Biochemist: The target is a Pseudomonas NIPSNAP domain-containing protein: MITCHVRYVIDPYQLTEFEAYAKAWLDIVERLGGTHHGYFLPSEGASNIAYCLFSFPSLADYESYRHIALTDPQSTALVESLVQKKFIVSYERSFLRPLLP

The starting nanobody is: EVQLLESGGGEVQPGGSLRLSCAASGFTLSNAEMSWYRQAPGKQREWVSTIFTNGSTYYAESVKGRFTISRDNAKNTLYLQMSSLRAEDTAVYYCATEVDKNGIPVPGFPKYWGQGTLVTVKP

Here is the predicted structure of the unmutated complex.
Amino acid sequence: MITCHVRYVIDPYQLTEFEAYAKAWLDIVERLGGTHHGYFLPSEGASNIAYCLFSFPSLADYESYRHIALTDPQSTALVESLVQKKFIVSYERSFLRPLLP
Amino acid sequence: EVQLLESGGGEVQPGGSLRLSCAASGFTLSNAEMSWYRQAPGKQREWVSTIFTNGSTYYAESVKGRFTISRDNAKNTLYLQMSSLRAEDTAVYYCATEVDKNGIPVPGFPKYWGQGTLVTVKP
């Protein structure tokens, strides 16, 4: 089991756009074989930093999911929207070993 | 314009070594996640290795301990050092990155792919 962690720096004028994008990915990751643990959005105040966590059985399974996403219409539409609107300024992805109960 | 050009493929005996290169242009390679994939005849393309922007490296289990991904930022070039090659490593090898048409990293899936370089491990 491997957990993907992503830290996003969001355009502070486009938080609503990021939220819609994140909500769609919750469903897509689950549909494409992952387990999504959620997005953690800015709450009170002016913070434009968000996080997400999702898991696959292995890094190979994670990469297979990305390959399937290349031909998935919902995924490609979301990525195109991001390319057009640029609501994510930057991001950092890392992989964590989950400590299971 | 973003371009990725692989080279270094060829024929090799089992147990041999090769180094693949992927020359990148149109973006700064160290600002994006860079990956190697391979596709054997009649099989789906499979992930081999990734180097992240912070320099961390990850490998598919089938190649761990035998392959090393690296980059040379001065040459804007990605490498895959392959050793202890086996027949099952025979494939076309591709480099890939997740940048947009302007070379800006965009999370999701790899958008740009090289043409591939053939590695043949002879029986």

Where do they meet?

Structural biologist: The site spans target helices carrying E63, R66 and a hydrophobic patch around V79, plus a strand carrying Y91, R93 and F95. All structures and binding outcomes here are computed predictions, not measurements. Numbering is sequential, without an antibody scheme. Each mutant alters the template, our best binder so far.

Biochemist: P105L+V106L+G108F changes CDR3, where P105 touches target Y91, V106 touches target L82 and V83, and G108's backbone hydrogen-bonds to target R66. Worth keeping?

Structural biologist: No, predicted binding declines sharply. No reliable pose emerges to explain why.

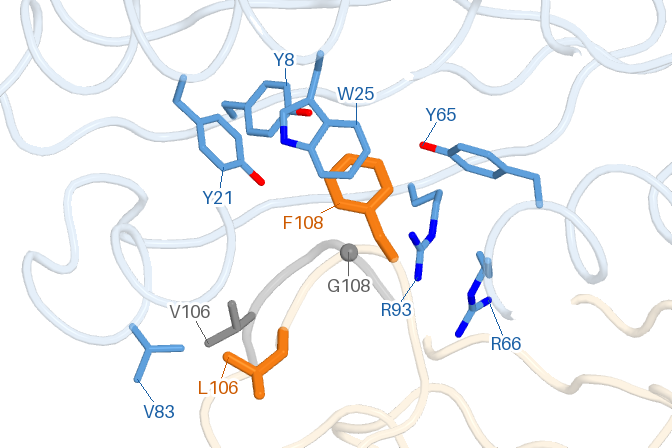
G108F and V106L near target W25, R66 and V83, with old side chains gray, new ones orange and target residues blue. Only one of the repeated predictions is pictured each time, with dashes for its possible hydrogen bonds; the text goes by what most predictions agree on, which may be fewer bonds.

Biochemist: E98Q+F109Q+P110Q replaces E98, salt-bridged to target R66 and R93; F109, on the hydrophobic patch; and P110, against target R66. Might it bind more poorly?

Structural biologist: Yes, poorer binding is expected. Its placement is uncertain, but losing both an acid and an aromatic ring may be costly.

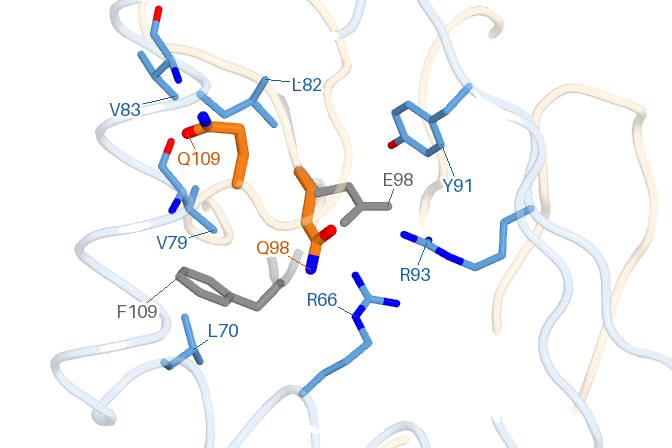
F109Q and E98Q overlaid on the template's pose, near target R66, V79 and R93.

Biochemist: Binder Y58, in CDR2, touches target L59 and F95, while both P105 and P107 meet target Y91. Y58L+P105Y+P107N would impair recognition. True?

Structural biologist: True, severely, by prediction. The pose is unresolved, though the prolines may help shape CDR3.

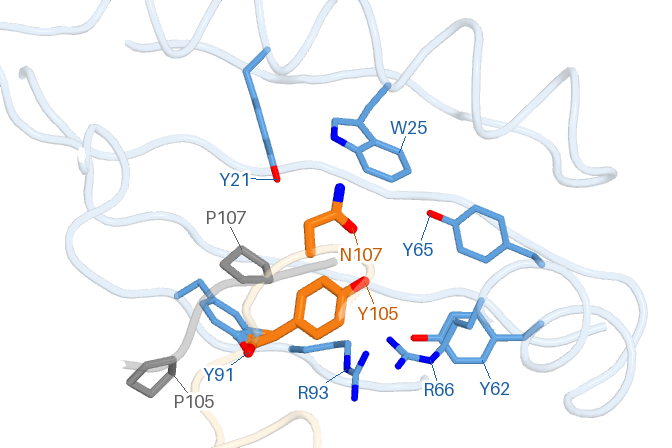
P107N and P105Y near target R66, Y91 and R93.

Biochemist: N54Y+Y58P+F109D changes N54, which grazes target E92, and the rings against target F95 and L70. Does it hurt or help?

Structural biologist: It hurts predicted binding greatly. There is no trustworthy pose, but aspartate seems ill suited to a hydrophobic patch.

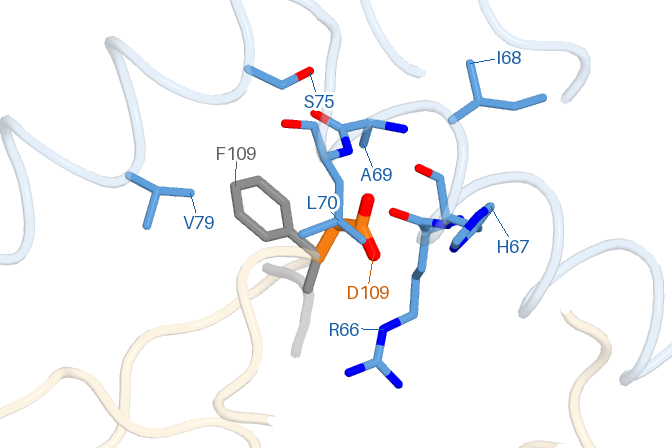
F109D overlaid on the template's pose, near target A69, L70 and V79.

Biochemist: Y58H+F109M+P110K replaces those same rings and the proline against target R66. Better, worse or the same?

Structural biologist: Predicted to be worse. The geometry is uncertain, though lysine might repel that arginine.

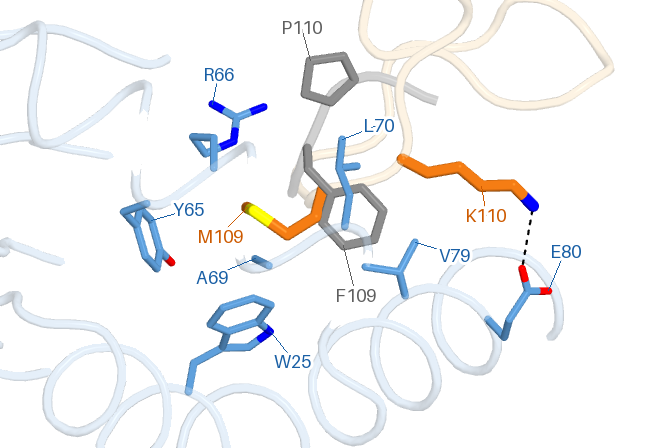
F109M and P110K near target R66, L70 and V79.

Biochemist: Y58F+P105L+G108F alters the contacts with target F95, Y91 and R66, respectively. Is it worth adopting?

Structural biologist: No, modelled binding falls steeply, without a dependable pose. It shares P105L+G108F with the first mutant, casting suspicion on that pair.

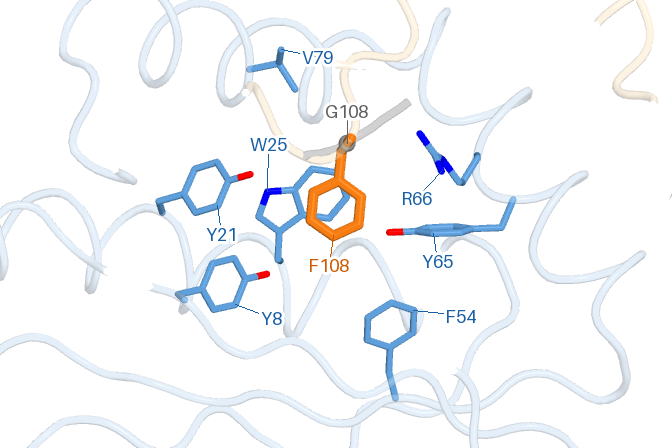
G108F near target Y21, W25 and R66.

Biochemist: K111A trims a CDR3 lysine that only brushes target V79. Should we expect poorer binding?

Structural biologist: No, it is predicted to bind better, and becomes the template. A111 makes no lasting contact, but its loop resettles: I104 meets target K86, P107 reaches target Y8, and V106 shifts from target L82 and V83 to V79. The benefit may be indirect, or reflect less positive charge near a basic site.

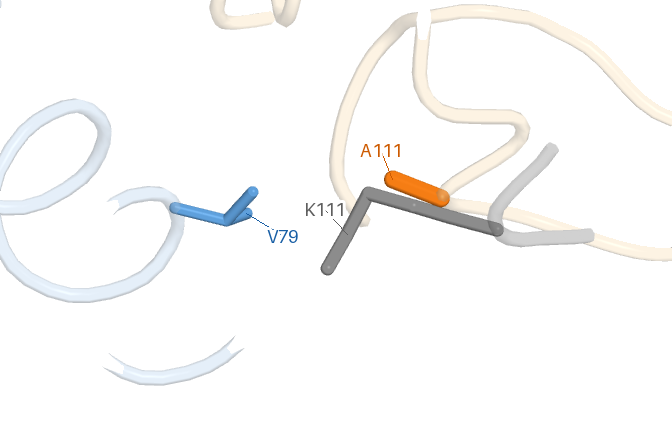
K111A near target V79.

Biochemist: Binder D100, V106 and P110 now touch target V83, V79 and L70, respectively. D100N+V106L+P110L would impair recognition. True?

Structural biologist: True, as modelled. L106 reaches target V79, L82 and V83, and L110 meets target R66, but N100 only skims target V83. Losing the charge or the proline's rigidity may outweigh the added packing.

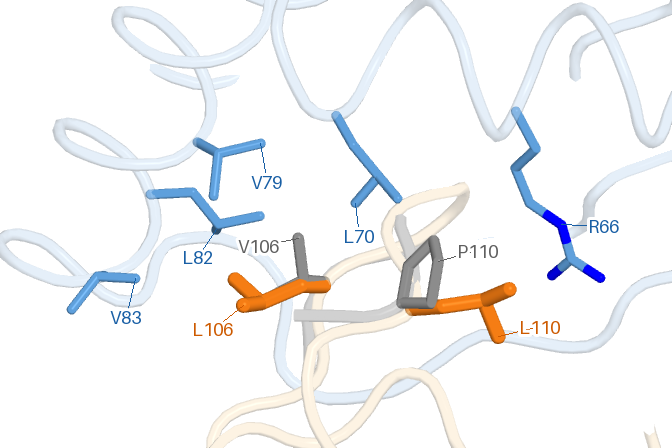
V106L and P110L near target R66, V79 and V83.

Biochemist: In S35W+P107D+G108W, the serine and glycine lightly touch target R66, while the proline nestles against target Y8, I88 and Y91. Help or harm?

Structural biologist: Great harm is predicted. No pose is convincing; the tryptophans may crowd the interface, and aspartate is a poor substitute for nonpolar packing.

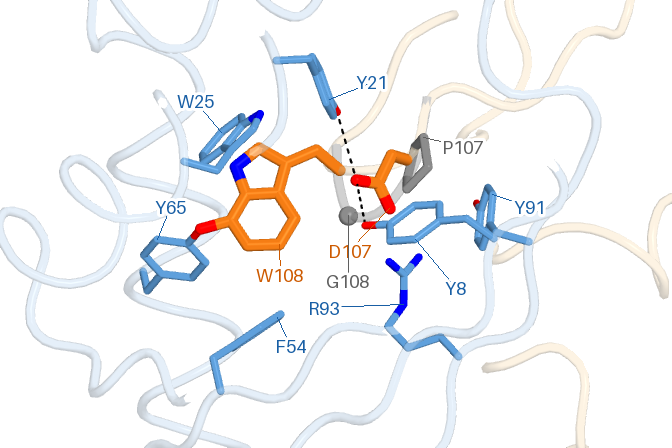
P107D and G108W near target Y8, W25 and Y91.

Biochemist: E33D+E98D+G108A shortens the CDR1 acid paired with target R93 and the CDR3 acid paired with target R66 and R93, and adds a methyl to that loosely fitting glycine. Better, worse or unchanged?

Structural biologist: Better by prediction, so all three carry forward. The salt bridges survive, D33 meets target Y91, and A108 reaches target W25. Binder P107 gains backbone hydrogen bonds to both arginines. The fit looks snugger, though this mutant cannot apportion credit.

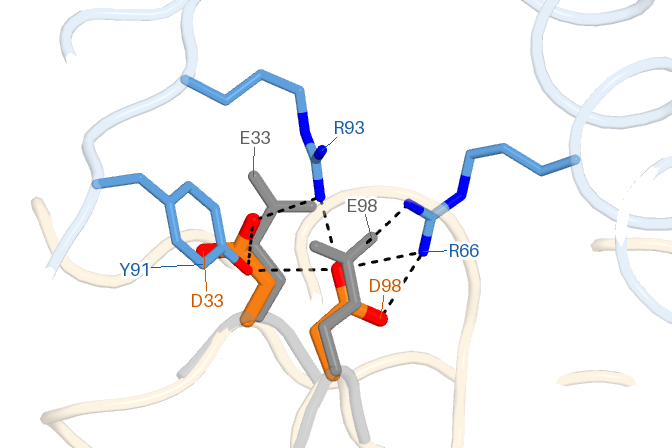
E98D and E33D near target R66, Y91 and R93.

Biochemist: N54R+D100V+V106Y changes a glancing contact with target E92 and packing against target V83 and V79. Would we keep it?

Structural biologist: No, expected binding drops sharply. Without a credible pose, the cause stays open.

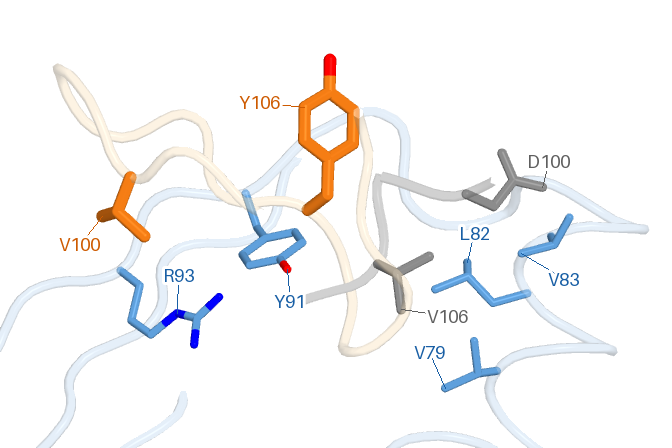
V106Y and D100V near target V79, L82 and V83.

Biochemist: Binder Y58 touches target L59 and F95, I104 touches target V83 and K86, and V106 touches target V79. Might Y58I+I104T+V106F bind less well?

Structural biologist: Yes, far poorer binding is expected. F106 adds target V83, but I58 loses target F95 and T104 scarcely reaches its neighbours. Those packing losses probably dominate.

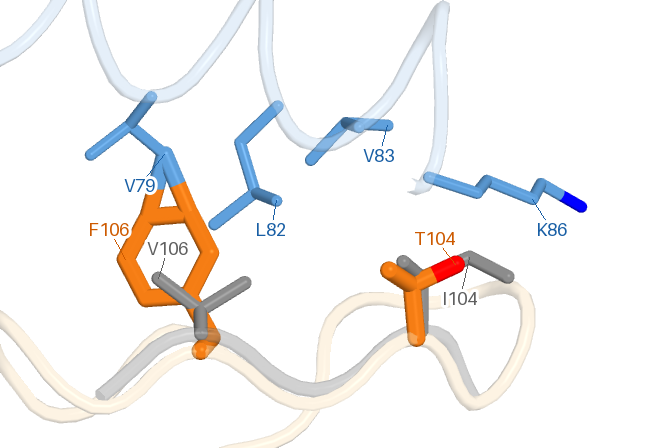
V106F and I104T near target V79, V83 and K86.

Biochemist: D33E+I104D+A108Q alters the partners of target R93, K86 and W25, respectively. Is it true that recognition would suffer?

Structural biologist: True, in the prediction, although D104 salt-bridges to target K86 and Q108 hydrogen-bonds to target Y21. E33 keeps its bridge, but binder D98 loses its hydrogen bond to target Y91. Burying polar groups may cost more than the new bonds repay.

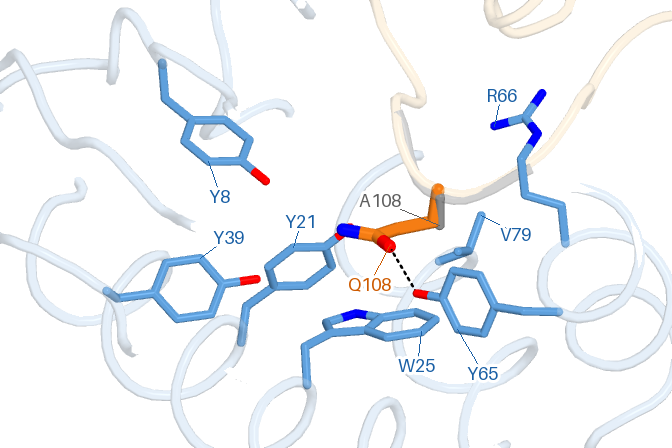
A108Q near target Y21, W25 and V79.

Biochemist: D98E+A108G+P110F changes the acid between the target arginines, the methyl on target W25 and the proline against target R66. Does that hurt or help?

Structural biologist: It hurts modelled binding. E98 keeps its bridges and F110 still meets target R66, but G108 loses target W25, and binder Y37 and P107 each lose a hydrogen bond. Any of these losses could contribute.

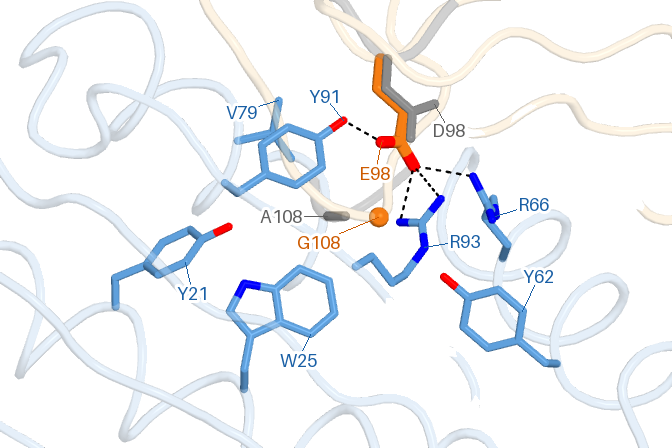
D98E and A108G near target W25, R66 and R93.

Biochemist: D33Y alone replaces the acid touching target Y91 and bridging to R93. How does it compare with the template?

Structural biologist: It is predicted to be worse. Y33 hydrogen-bonds to target E63 and lies against both arginines, but the salt bridge disappears, and binder Y58 leaves target F95. Charge seems more useful here than bulk.

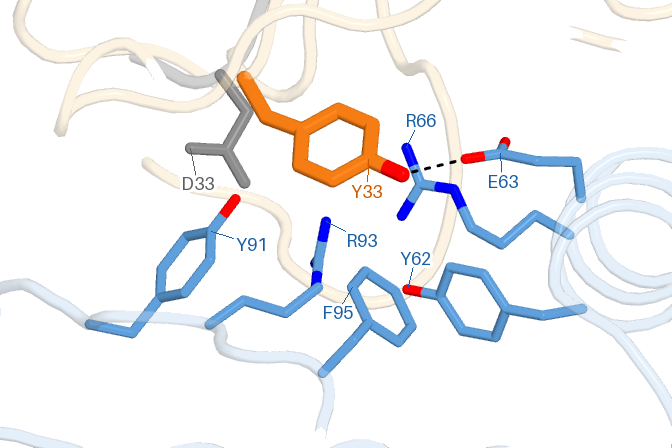
D33Y near target E63, R66 and R93.

Biochemist: D98E alone lengthens the acid bonded to target R66, R93 and Y91. Worth keeping?

Structural biologist: Not especially; predicted binding barely changes, so D98 stays. Glutamate makes the same bonds, despite some lost contacts elsewhere in CDR3. This suggests that E33D or G108A drives the earlier gain, and A108G or P110F the later decline.

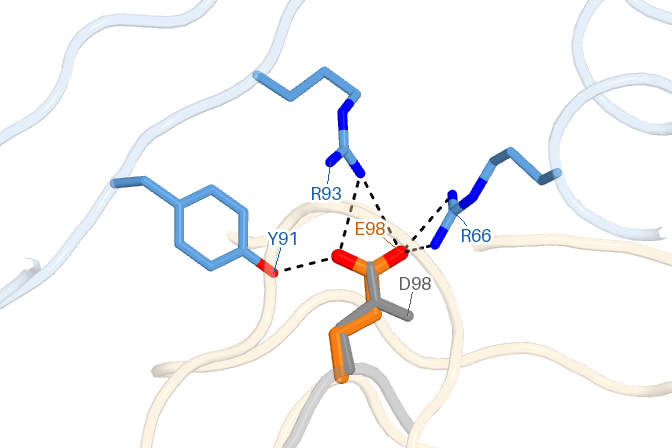
D98E near target R66, Y91 and R93.

Biochemist: P110Y replaces the proline resting on target R66. Might binding weaken?

Structural biologist: Yes, weaker binding is expected. Y110 keeps that contact and hydrogen-bonds to target E63, but binder Y37 switches to that glutamate's backbone and D33 leaves target Y91. The large ring may unsettle its neighbours.

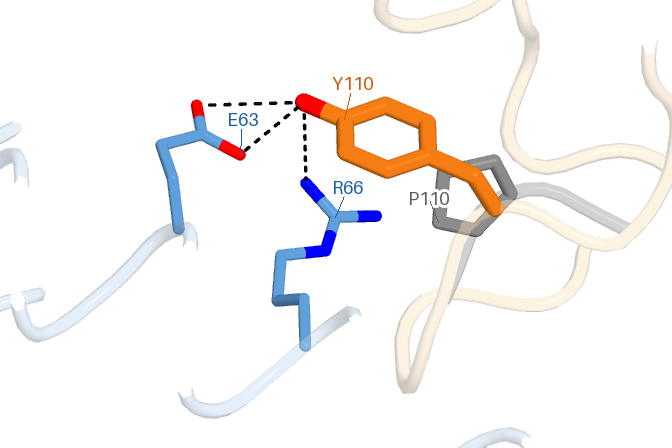
P110Y near target E63 and R66.

Biochemist: Binder P107 sits against target I88 and Y91, its backbone bonded to both arginines. P107F would impair recognition. True?

Structural biologist: True, and the predicted loss is large. F107 retains the backbone bonds and touches target V6, Y91 and R93, but binder D98 loses its bond to target Y91. Proline's compact, rigid ring probably suits this spot.

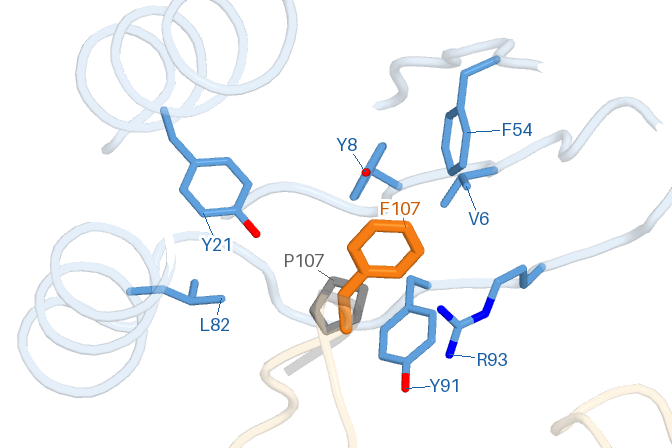
P107F near target V6, Y91 and R93.

Biochemist: F52L+I104V+P110Q changes a CDR2 ring on target F95, the isoleucine on target V83 and K86, and the proline on target R66. Say whether it hurts or helps.

Structural biologist: It helps predicted binding greatly and becomes the template. L52 touches target R93 as well as F95, and V104 retains its partners. Binder Q110 and T50 hydrogen-bond to target E63, replacing the bond from binder Y37. Better pairing around that glutamate may contribute, but no change is isolated, and P110Q also appears in a losing mutant.

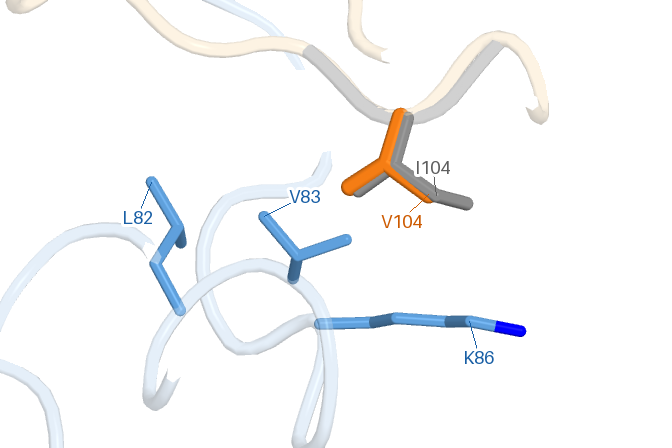
I104V near target L82, V83 and K86.

Biochemist: Which design is best overall?

Structural biologist: That one, predicted to bind far better than the start, with a confidently modelled interface. It carries E33D+F52L+E98D+I104V+G108A+P110Q+K111A: EVQLLESGGGEVQPGGSLRLSCAASGFTLSNADMSWYRQAPGKQREWVSTILTNGSTYYAESVKGRFTISRDNAKNTLYLQMSSLRAEDTAVYYCATDVDKNGVPVPAFQAYWGQGTLVTVKP

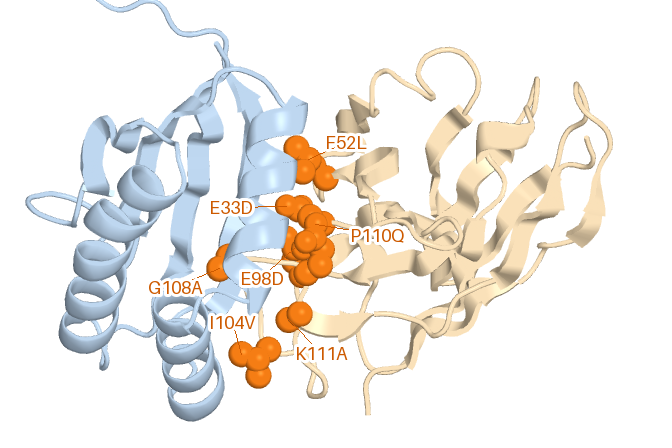
The final complex, with target pale blue, binder pale orange and side chains differing from the start as orange spheres.

Biochemist: What does this target want from a binder?

Structural biologist: The predictions favor acids at binder positions 33 and 98, facing the target's arginines, with either length tolerated at 98. In CDR3 they favor proline at 107 against target Y91, alanine at 108 against target W25, phenylalanine at 109 on the hydrophobic patch, and alanine over lysine at 111. Binder L52 and Y58 cover target F95, valines at 104 and 106 meet target V83 and V79, and Q110 pairs with target E63. Many of these preferences rest on combined changes.

They disfavor aromatic replacements at binder positions 33, 107, 108 and 110, and polar ones at 104 and 109. Extra contacts alone are a poor guide when they come at the expense of existing salt bridges, packing or loop shape.